A binder at this site had to cover exposed hydrophobic side chains on several helices while also accommodating the glutamates and aspartates around them. Burying nonpolar surface is favorable, but stripping water from a charge without offering it a partner is costly. The target was a winged helix-turn-helix transcriptional regulator from Haladaptatus, and the starting design was a 73-residue minibinder that met it with two helices.

Target: MELLSRRYAMQLICVVGAIGPVRYNEIEDTFGDASSSTLSSRLEDLAEAGYLSREQYAEIPPRVEYKLTEKGEQLCHRLEPLLEWVEEHEEQ

Starting design: PASSLASLSALIYLRFLFMLSQLREIKRIARSSPPGKGGSKERRKKIKKIFRSNDKKERKLDKEAKRAQKRQS

Backbone model:
């Protein structure tokens, strides 16, 4: 719970779900104003918690990509009805 | 003072609403584009615009909250 409340944590999960598999520099470019150390730290935390998988491909130069795990995909999927519910109550 | 606490609660609430708005837009973009490399590049561009716009709004709200606190002091 504490991890998901940290800055960018939920946004990173949803962004990787929307544009992944994706490289770190592409994530950094998407977020713009976020510091590299903050994004790097959050991605590492999310991977350790099992929301993201970090995949390294043997290329020259080596390519590292992030994508959602099953846990990350389930979280993103369960967010849909919550966001829809919030949208419905904003019209009140 | 009580007015400072109320202003802090409003800021927390507004930041929560901004986060929800960002998540909604990201999910809408993901649903609206076909999968694949071309779709992913377009989704990235749209999402980048969301973060640029919302970061600016957050800073503006923070400044307005600080001004309101000063006027109340």

All structures and outcomes here came from structure prediction, and no binding was measured. A script chose the mutations, always in the binder, and applied each set to the best design so far, which I call the template.

## Trial 1: K27P, I47V, F51Y

In the first helix, Lys27 paired with target Glu80 and hydrogen-bonded to the Cys76 backbone. In the second, Ile47 touched target Thr30, and Phe51 lay against target Gln11, Val15, Thr30 and Phe31. With these mutations, the binder was predicted to grip far more loosely than the template. No reliable pose emerged. A proline disrupting the helix was the obvious suspect, though the other changes may have contributed.

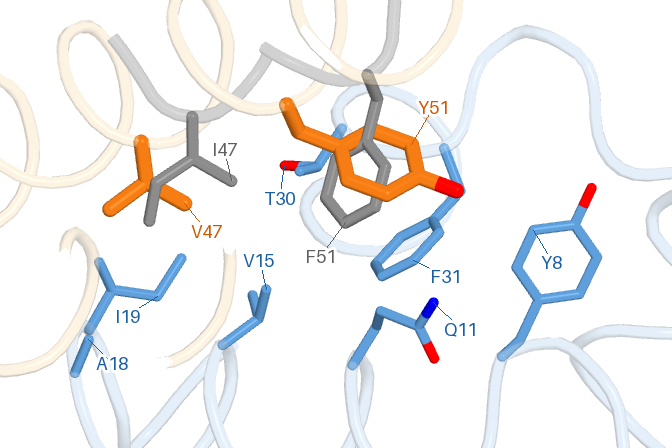
F51Y and I47V near target Val15, Thr30 and Phe31, with old side chains gray, new ones orange and target residues blue. These views use one predicted model apiece and draw its polar contacts as dashes; the text goes by what most predictions agree on, which may be fewer bonds.

## Trial 2: R31K, R44K

Arg31 formed a salt bridge with target Glu80, while Arg44, on the second helix, bridged to target Glu26 and leaned on Ile19. In this variant the modelled interaction was preserved, and the template stayed. Both lysines kept those partners, and Lys31 also reached target Glu84, suggesting that either positive side chain would serve.

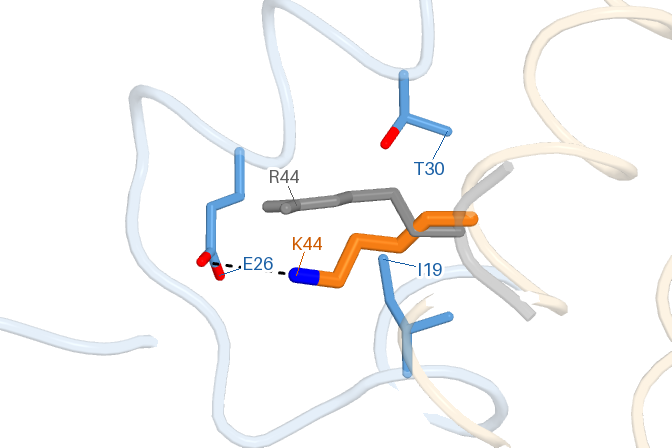
R44K beside target Ile19, Glu26 and Thr30.

## Trial 3: S21R, F51I

Ser21, on the first helix, had no consistent partner, whereas Phe51 covered the target patch from Gln11 to Phe31. The predicted interface was better than the template's, so both mutations were carried forward. Arg21 formed a salt bridge with target Glu90, and Ile51 retained only target Thr30 and Phe31. Binder Asp55 also gained a hydrogen bond to target Tyr8. The new charge pair may have helped, but its effect could not be separated from that of the smaller residue at 51.

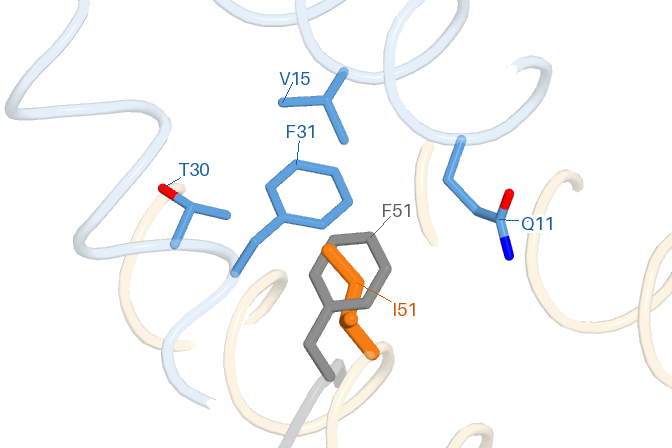
F51I with target Gln11, Val15, Thr30 and Phe31.

## Trial 4: Q22E, I26M

Both sites lay on the first helix, where Gln22 grazed target Gln11 and Ile26 rested on target Cys14 and Val15. Once these were changed, the expected grip was looser than the template's. Glu22 hydrogen-bonded to target Gln11, while Met26 shifted toward the same residue and lost Cys14. Perhaps methionine fitted this patch less snugly, or the added negative charge was unwelcome on an acidic target.

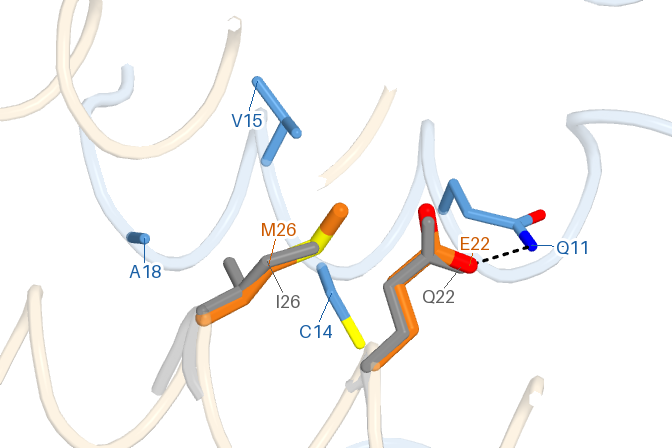
I26M and Q22E near target Gln11, Cys14 and Val15.

## Trial 5: L23D, E58M

Leu23 sat in the middle of the first helix's contact face, among target Met10, Gln11, Cys14 and Leu83. Glu58 only brushed target Arg7. The computed interaction was greatly weakened, with no dependable placement of the binder. Putting a carboxylate into a mostly nonpolar pocket probably cost more than the peripheral change at 58.

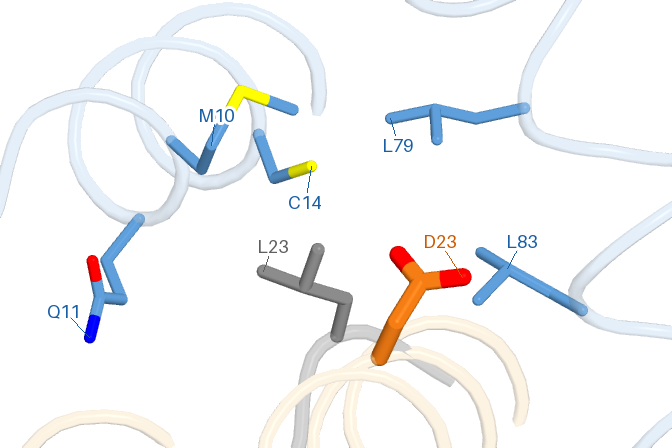
L23D laid onto the template's pose, among target Met10, Cys14 and Leu83.

## Trial 6: R44L, R52A

On the second helix, Arg44 touched target Ile19 and paired with Glu26, and Arg52 hardly reached target Asp33. The predicted interface was about equal to the template's, and neither mutation was kept. Leu44 lay against the same two residues without a salt bridge, and Ala52 remained marginal. Nonpolar contact at 44 seemed able to stand in for the charge pair.

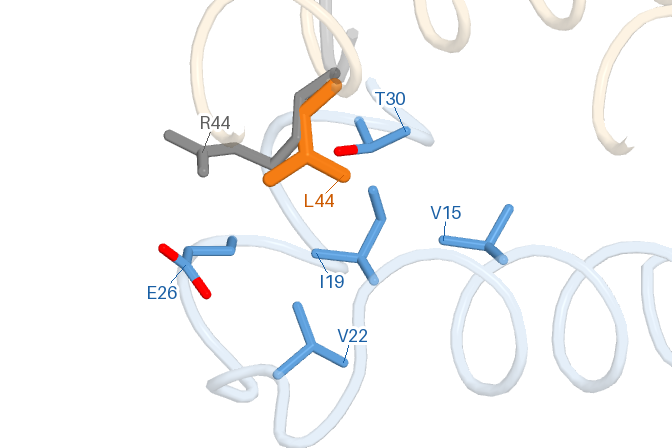
R44L near target Ile19, Glu26 and Thr30.

## Trial 7: L23V, I47V

Leu23 filled the pocket between target Met10, Gln11, Cys14 and Leu83, and Ile47 touched target Thr30. With both shortened, the binder was predicted to hold on more loosely than the template. Val23 reached only target Cys14, whereas Val47 kept Thr30 and added Val15. That pointed to an underfilled pocket at 23, suggesting that hydrophobicity was insufficient without leucine's length.

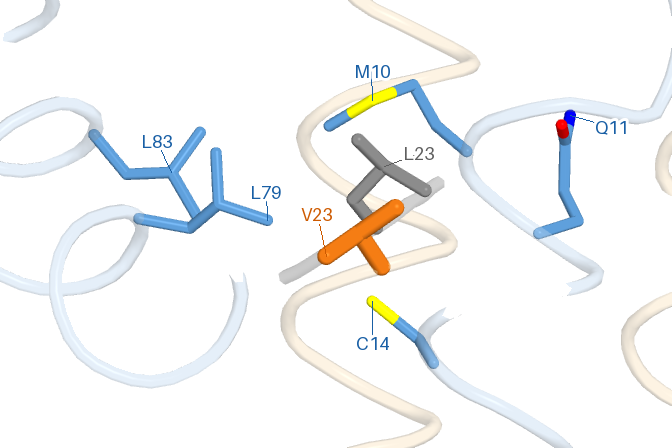
L23V with target Met10, Gln11, Cys14 and Leu83.

## Trial 8: L23K, K27Q, D55A

Leu23 occupied its pocket, Lys27 touched target Cys14 and paired with Glu80, and Asp55 hydrogen-bonded to target Tyr8 while sitting near the like-charged Asp33. The modelled interaction was severely weakened, and the complex could not be placed with confidence. Burying a lysine was a plausible cause, but the variant also removed two polar links.

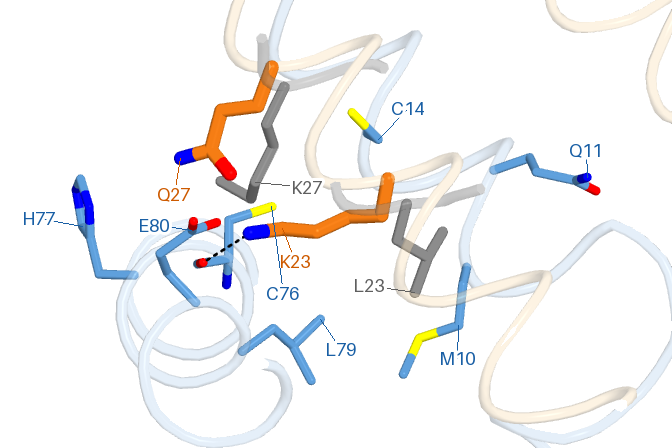
L23K and K27Q near target Met10, Cys14 and Glu80.

## Trial 9: M19F, Q22Y, R52N

All three original residues made only glancing contact: Met19 and Gln22 with target Gln11, and Arg52 with target Asp33. The predicted interface was far worse than the template's, with no trustworthy pose. The old contacts did not explain so large a loss, although two new aromatic rings might have crowded the surface around target Gln11.

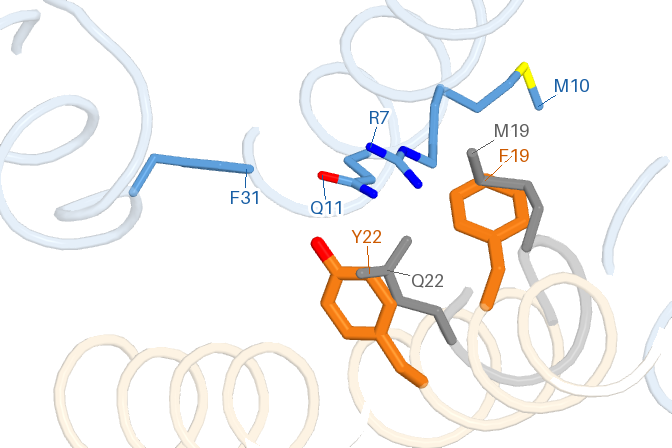
M19F and Q22Y near target Arg7, Met10 and Gln11.

## Trial 10: K27R, R43K

Lys27 lay on target Cys14 and paired with Glu80, while Arg43, on the second helix, hydrogen-bonded to the backbone of target Ala18. After the swaps, the binder was expected to grip more tightly, and this became the template. Arg27 kept both partners, Lys43 merely skimmed target Ala18 and Ile19, and binder Arg31 added packing against Glu80. Arginine's broad guanidinium group may have suited that glutamate better, but the contacts offered no clear explanation.

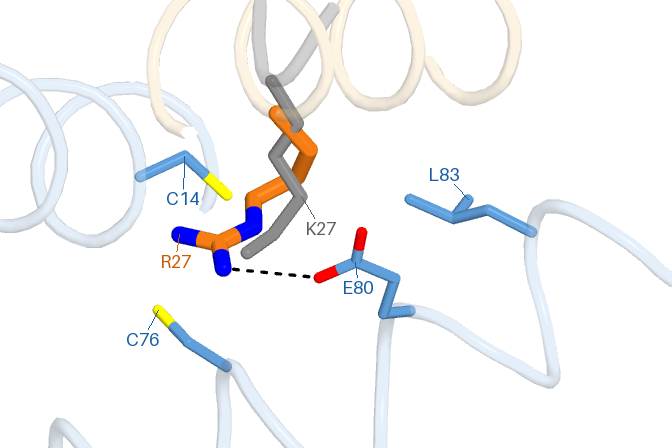
K27R with target Cys14, Cys76 and Glu80.

## Trial 11: L20Y, A30M

Along the first helix, Leu20 rested on target Leu83 and Val86, and Ala30 on target Ala18. In this variant the predicted interaction was much weaker. Yet Tyr20 kept both partners and added target Leu82, and Met30 still touched Ala18. The hydroxyl may have been poorly placed on a nonpolar patch, or methionine too bulky where alanine had already reached the target.

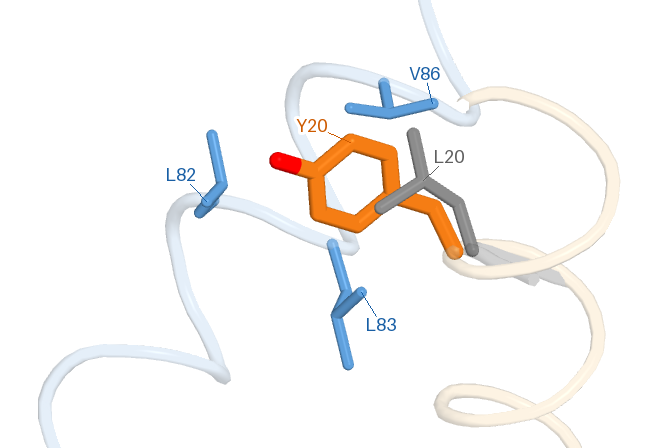
L20Y against target Leu82, Leu83 and Val86.

## Trial 12: R21Q, R31H

Arg21 and Arg31 formed salt bridges with target Glu90 and Glu80, respectively. The computed interface was roughly as good as that of the template, which was retained. Gln21 had no lasting contact, and His31 hydrogen-bonded to target Glu80. Neither bridge looked essential, which cast doubt on Arg21 as the source of the gain in trial 3.

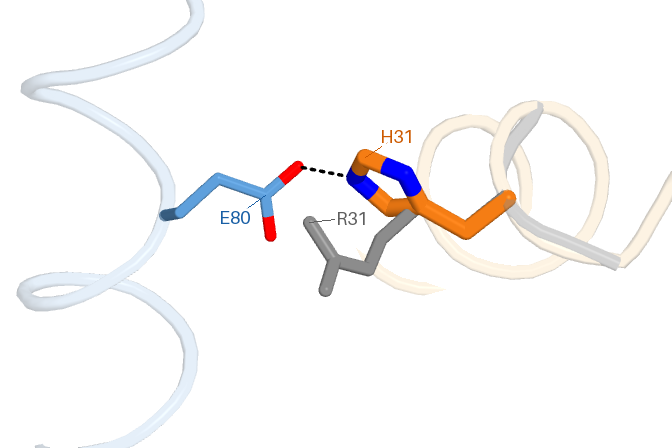
R31H beside target Glu80.

## Trial 13: R15S, D55S

Binder Arg15 had no regular partner. Asp55, near target Asp33, now paired with target Arg7 as well as hydrogen-bonding to Tyr8. With both replaced, the predicted grip was looser than the template's. Ser15 stayed out of contact, Ser55 lost both polar links, and several other second-helix contacts shifted. The aspartate's favorable partners apparently outweighed its repulsion from Asp33.

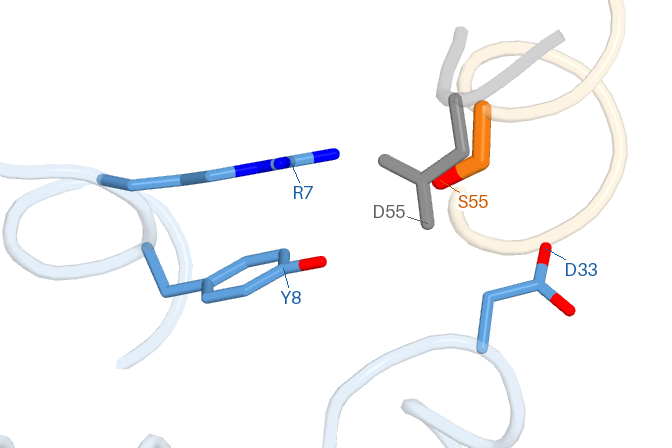
D55S with target Arg7, Tyr8 and Asp33.

## Trial 14: L23R, I47Q

Leu23 sat in the pocket around target Met10 and Leu83, and Ile47 covered target Val15 and Thr30. The modelled interaction was drastically weakened, leaving no credible pose. Each helix had traded a hydrophobic contact for a group that prefers water, and either change could have been responsible.

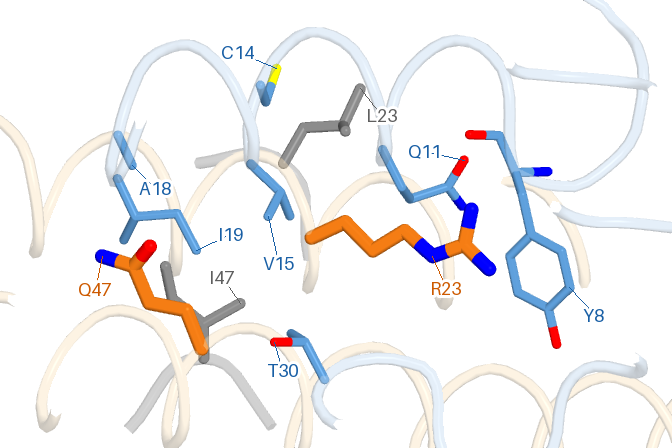
L23R and I47Q laid onto the template's pose, near target Cys14, Val15 and Thr30.

## Trial 15: L20F, A30G, G38R

Leu20 touched target Leu83 and Val86, Ala30 touched target Ala18, and Gly38, on the second helix, had no stable contact. The predicted interface improved on the template's, and all three mutations were kept. Phe20 covered the same pair, Gly30 scarcely met Ala18, and Arg38 found no partner. Set beside trial 11, this suggested that a ring without a hydroxyl suited 20, that small size suited 30, or both.

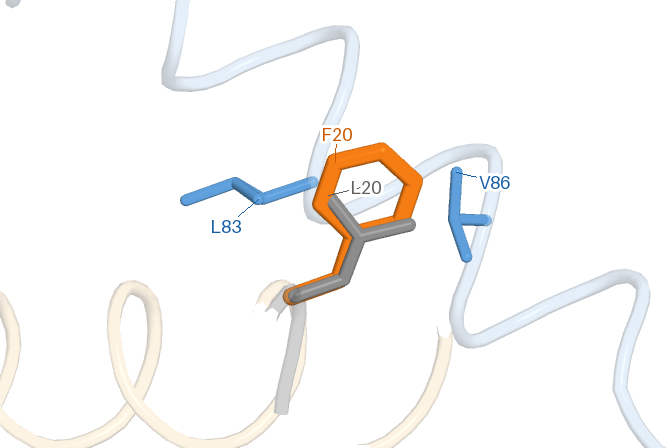
L20F against target Leu83 and Val86.

## Trial 16: I26V, I51W

Ile26 lay on target Cys14 and Val15, and Ile51 on target Phe31. Once these mutations were made, the binder was expected to grip far more loosely than the template. Val26 lost Val15. Trp51 spread across target Gln11, Val15, Thr30 and Phe31, but binder Asp55 lost its hold on target Tyr8. The large indole may have displaced its neighbors, a reminder that touching more residues need not mean fitting better.

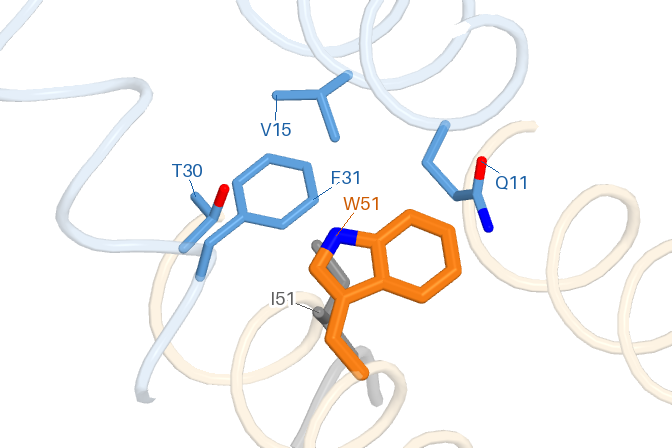
I51W with target Gln11, Val15, Thr30 and Phe31.

## Trial 17: L17M, R44L

Leu17, on the first helix, touched target Glu90. Arg44 lay against target Ile19 and Glu26, now without a salt bridge. The predicted interaction was strengthened, and both mutations were adopted. Met17 extended to target Val86, Leu44 kept both partners, and binder Ile47 gained target Ile19. R44L had been part of a neutral pair in trial 6, so Met17 may have mattered more, although the template had changed since then.

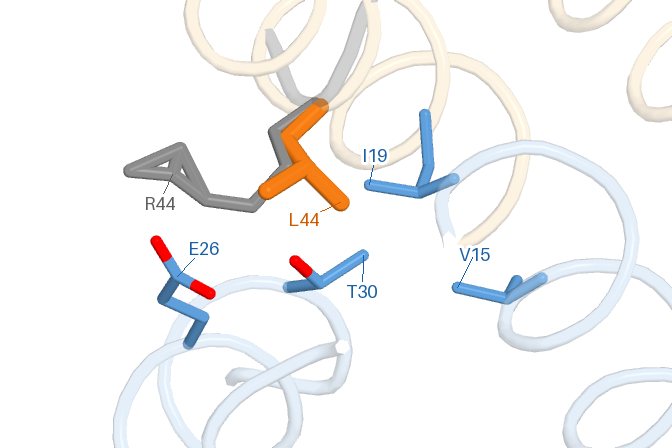
R44L with target Val15, Ile19, Glu26 and Thr30.

## What the predictions favor

The design from trial 17 was the best overall, with a confidently modelled interface and predicted binding far better than the start's. It carried L17M, L20F, S21R, K27R, A30G, G38R, R43K, R44L and F51I.

Final design: PASSLASLSALIYLRFMFMFRQLREIRRIGRSSPPGKRGSKEKLKKIKKIIRSNDKKERKLDKEAKRAQKRQS

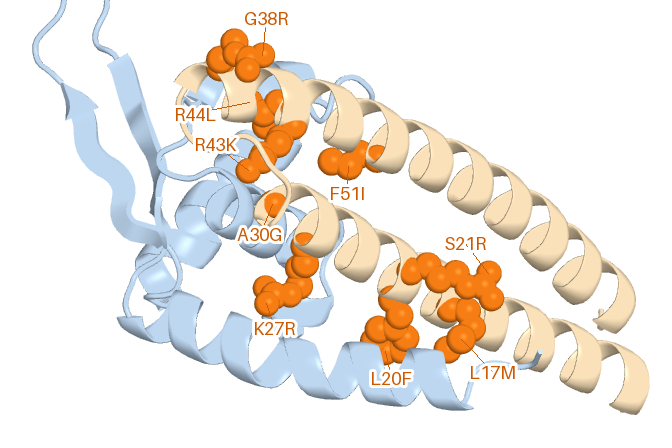
The final complex, with the target pale blue, the binder pale orange and side chains changed from the start as orange spheres.

Because mutations always came in groups, the preferences at single positions remained inferences. The predictions favored a hydrophobic core on the first helix: Leu23 in the pocket of target Met10, Cys14 and Leu83, Ile26 over target Cys14 and Val15, and Phe20 and Met17 toward target Val86. On the second helix, they favored medium-sized aliphatic residues at 44, 47 and 51, covering target Ile19, Thr30 and Phe31.

Around that core, they favored Arg27 facing target Glu80 and Asp55 engaging target Arg7 and Tyr8, while the salt bridges from 21, 31 and 44 appeared replaceable. The changes to avoid were charged or shortened residues at 23, proline within the first helix and, less certainly, added bulk at 19, 22, 30 and 51.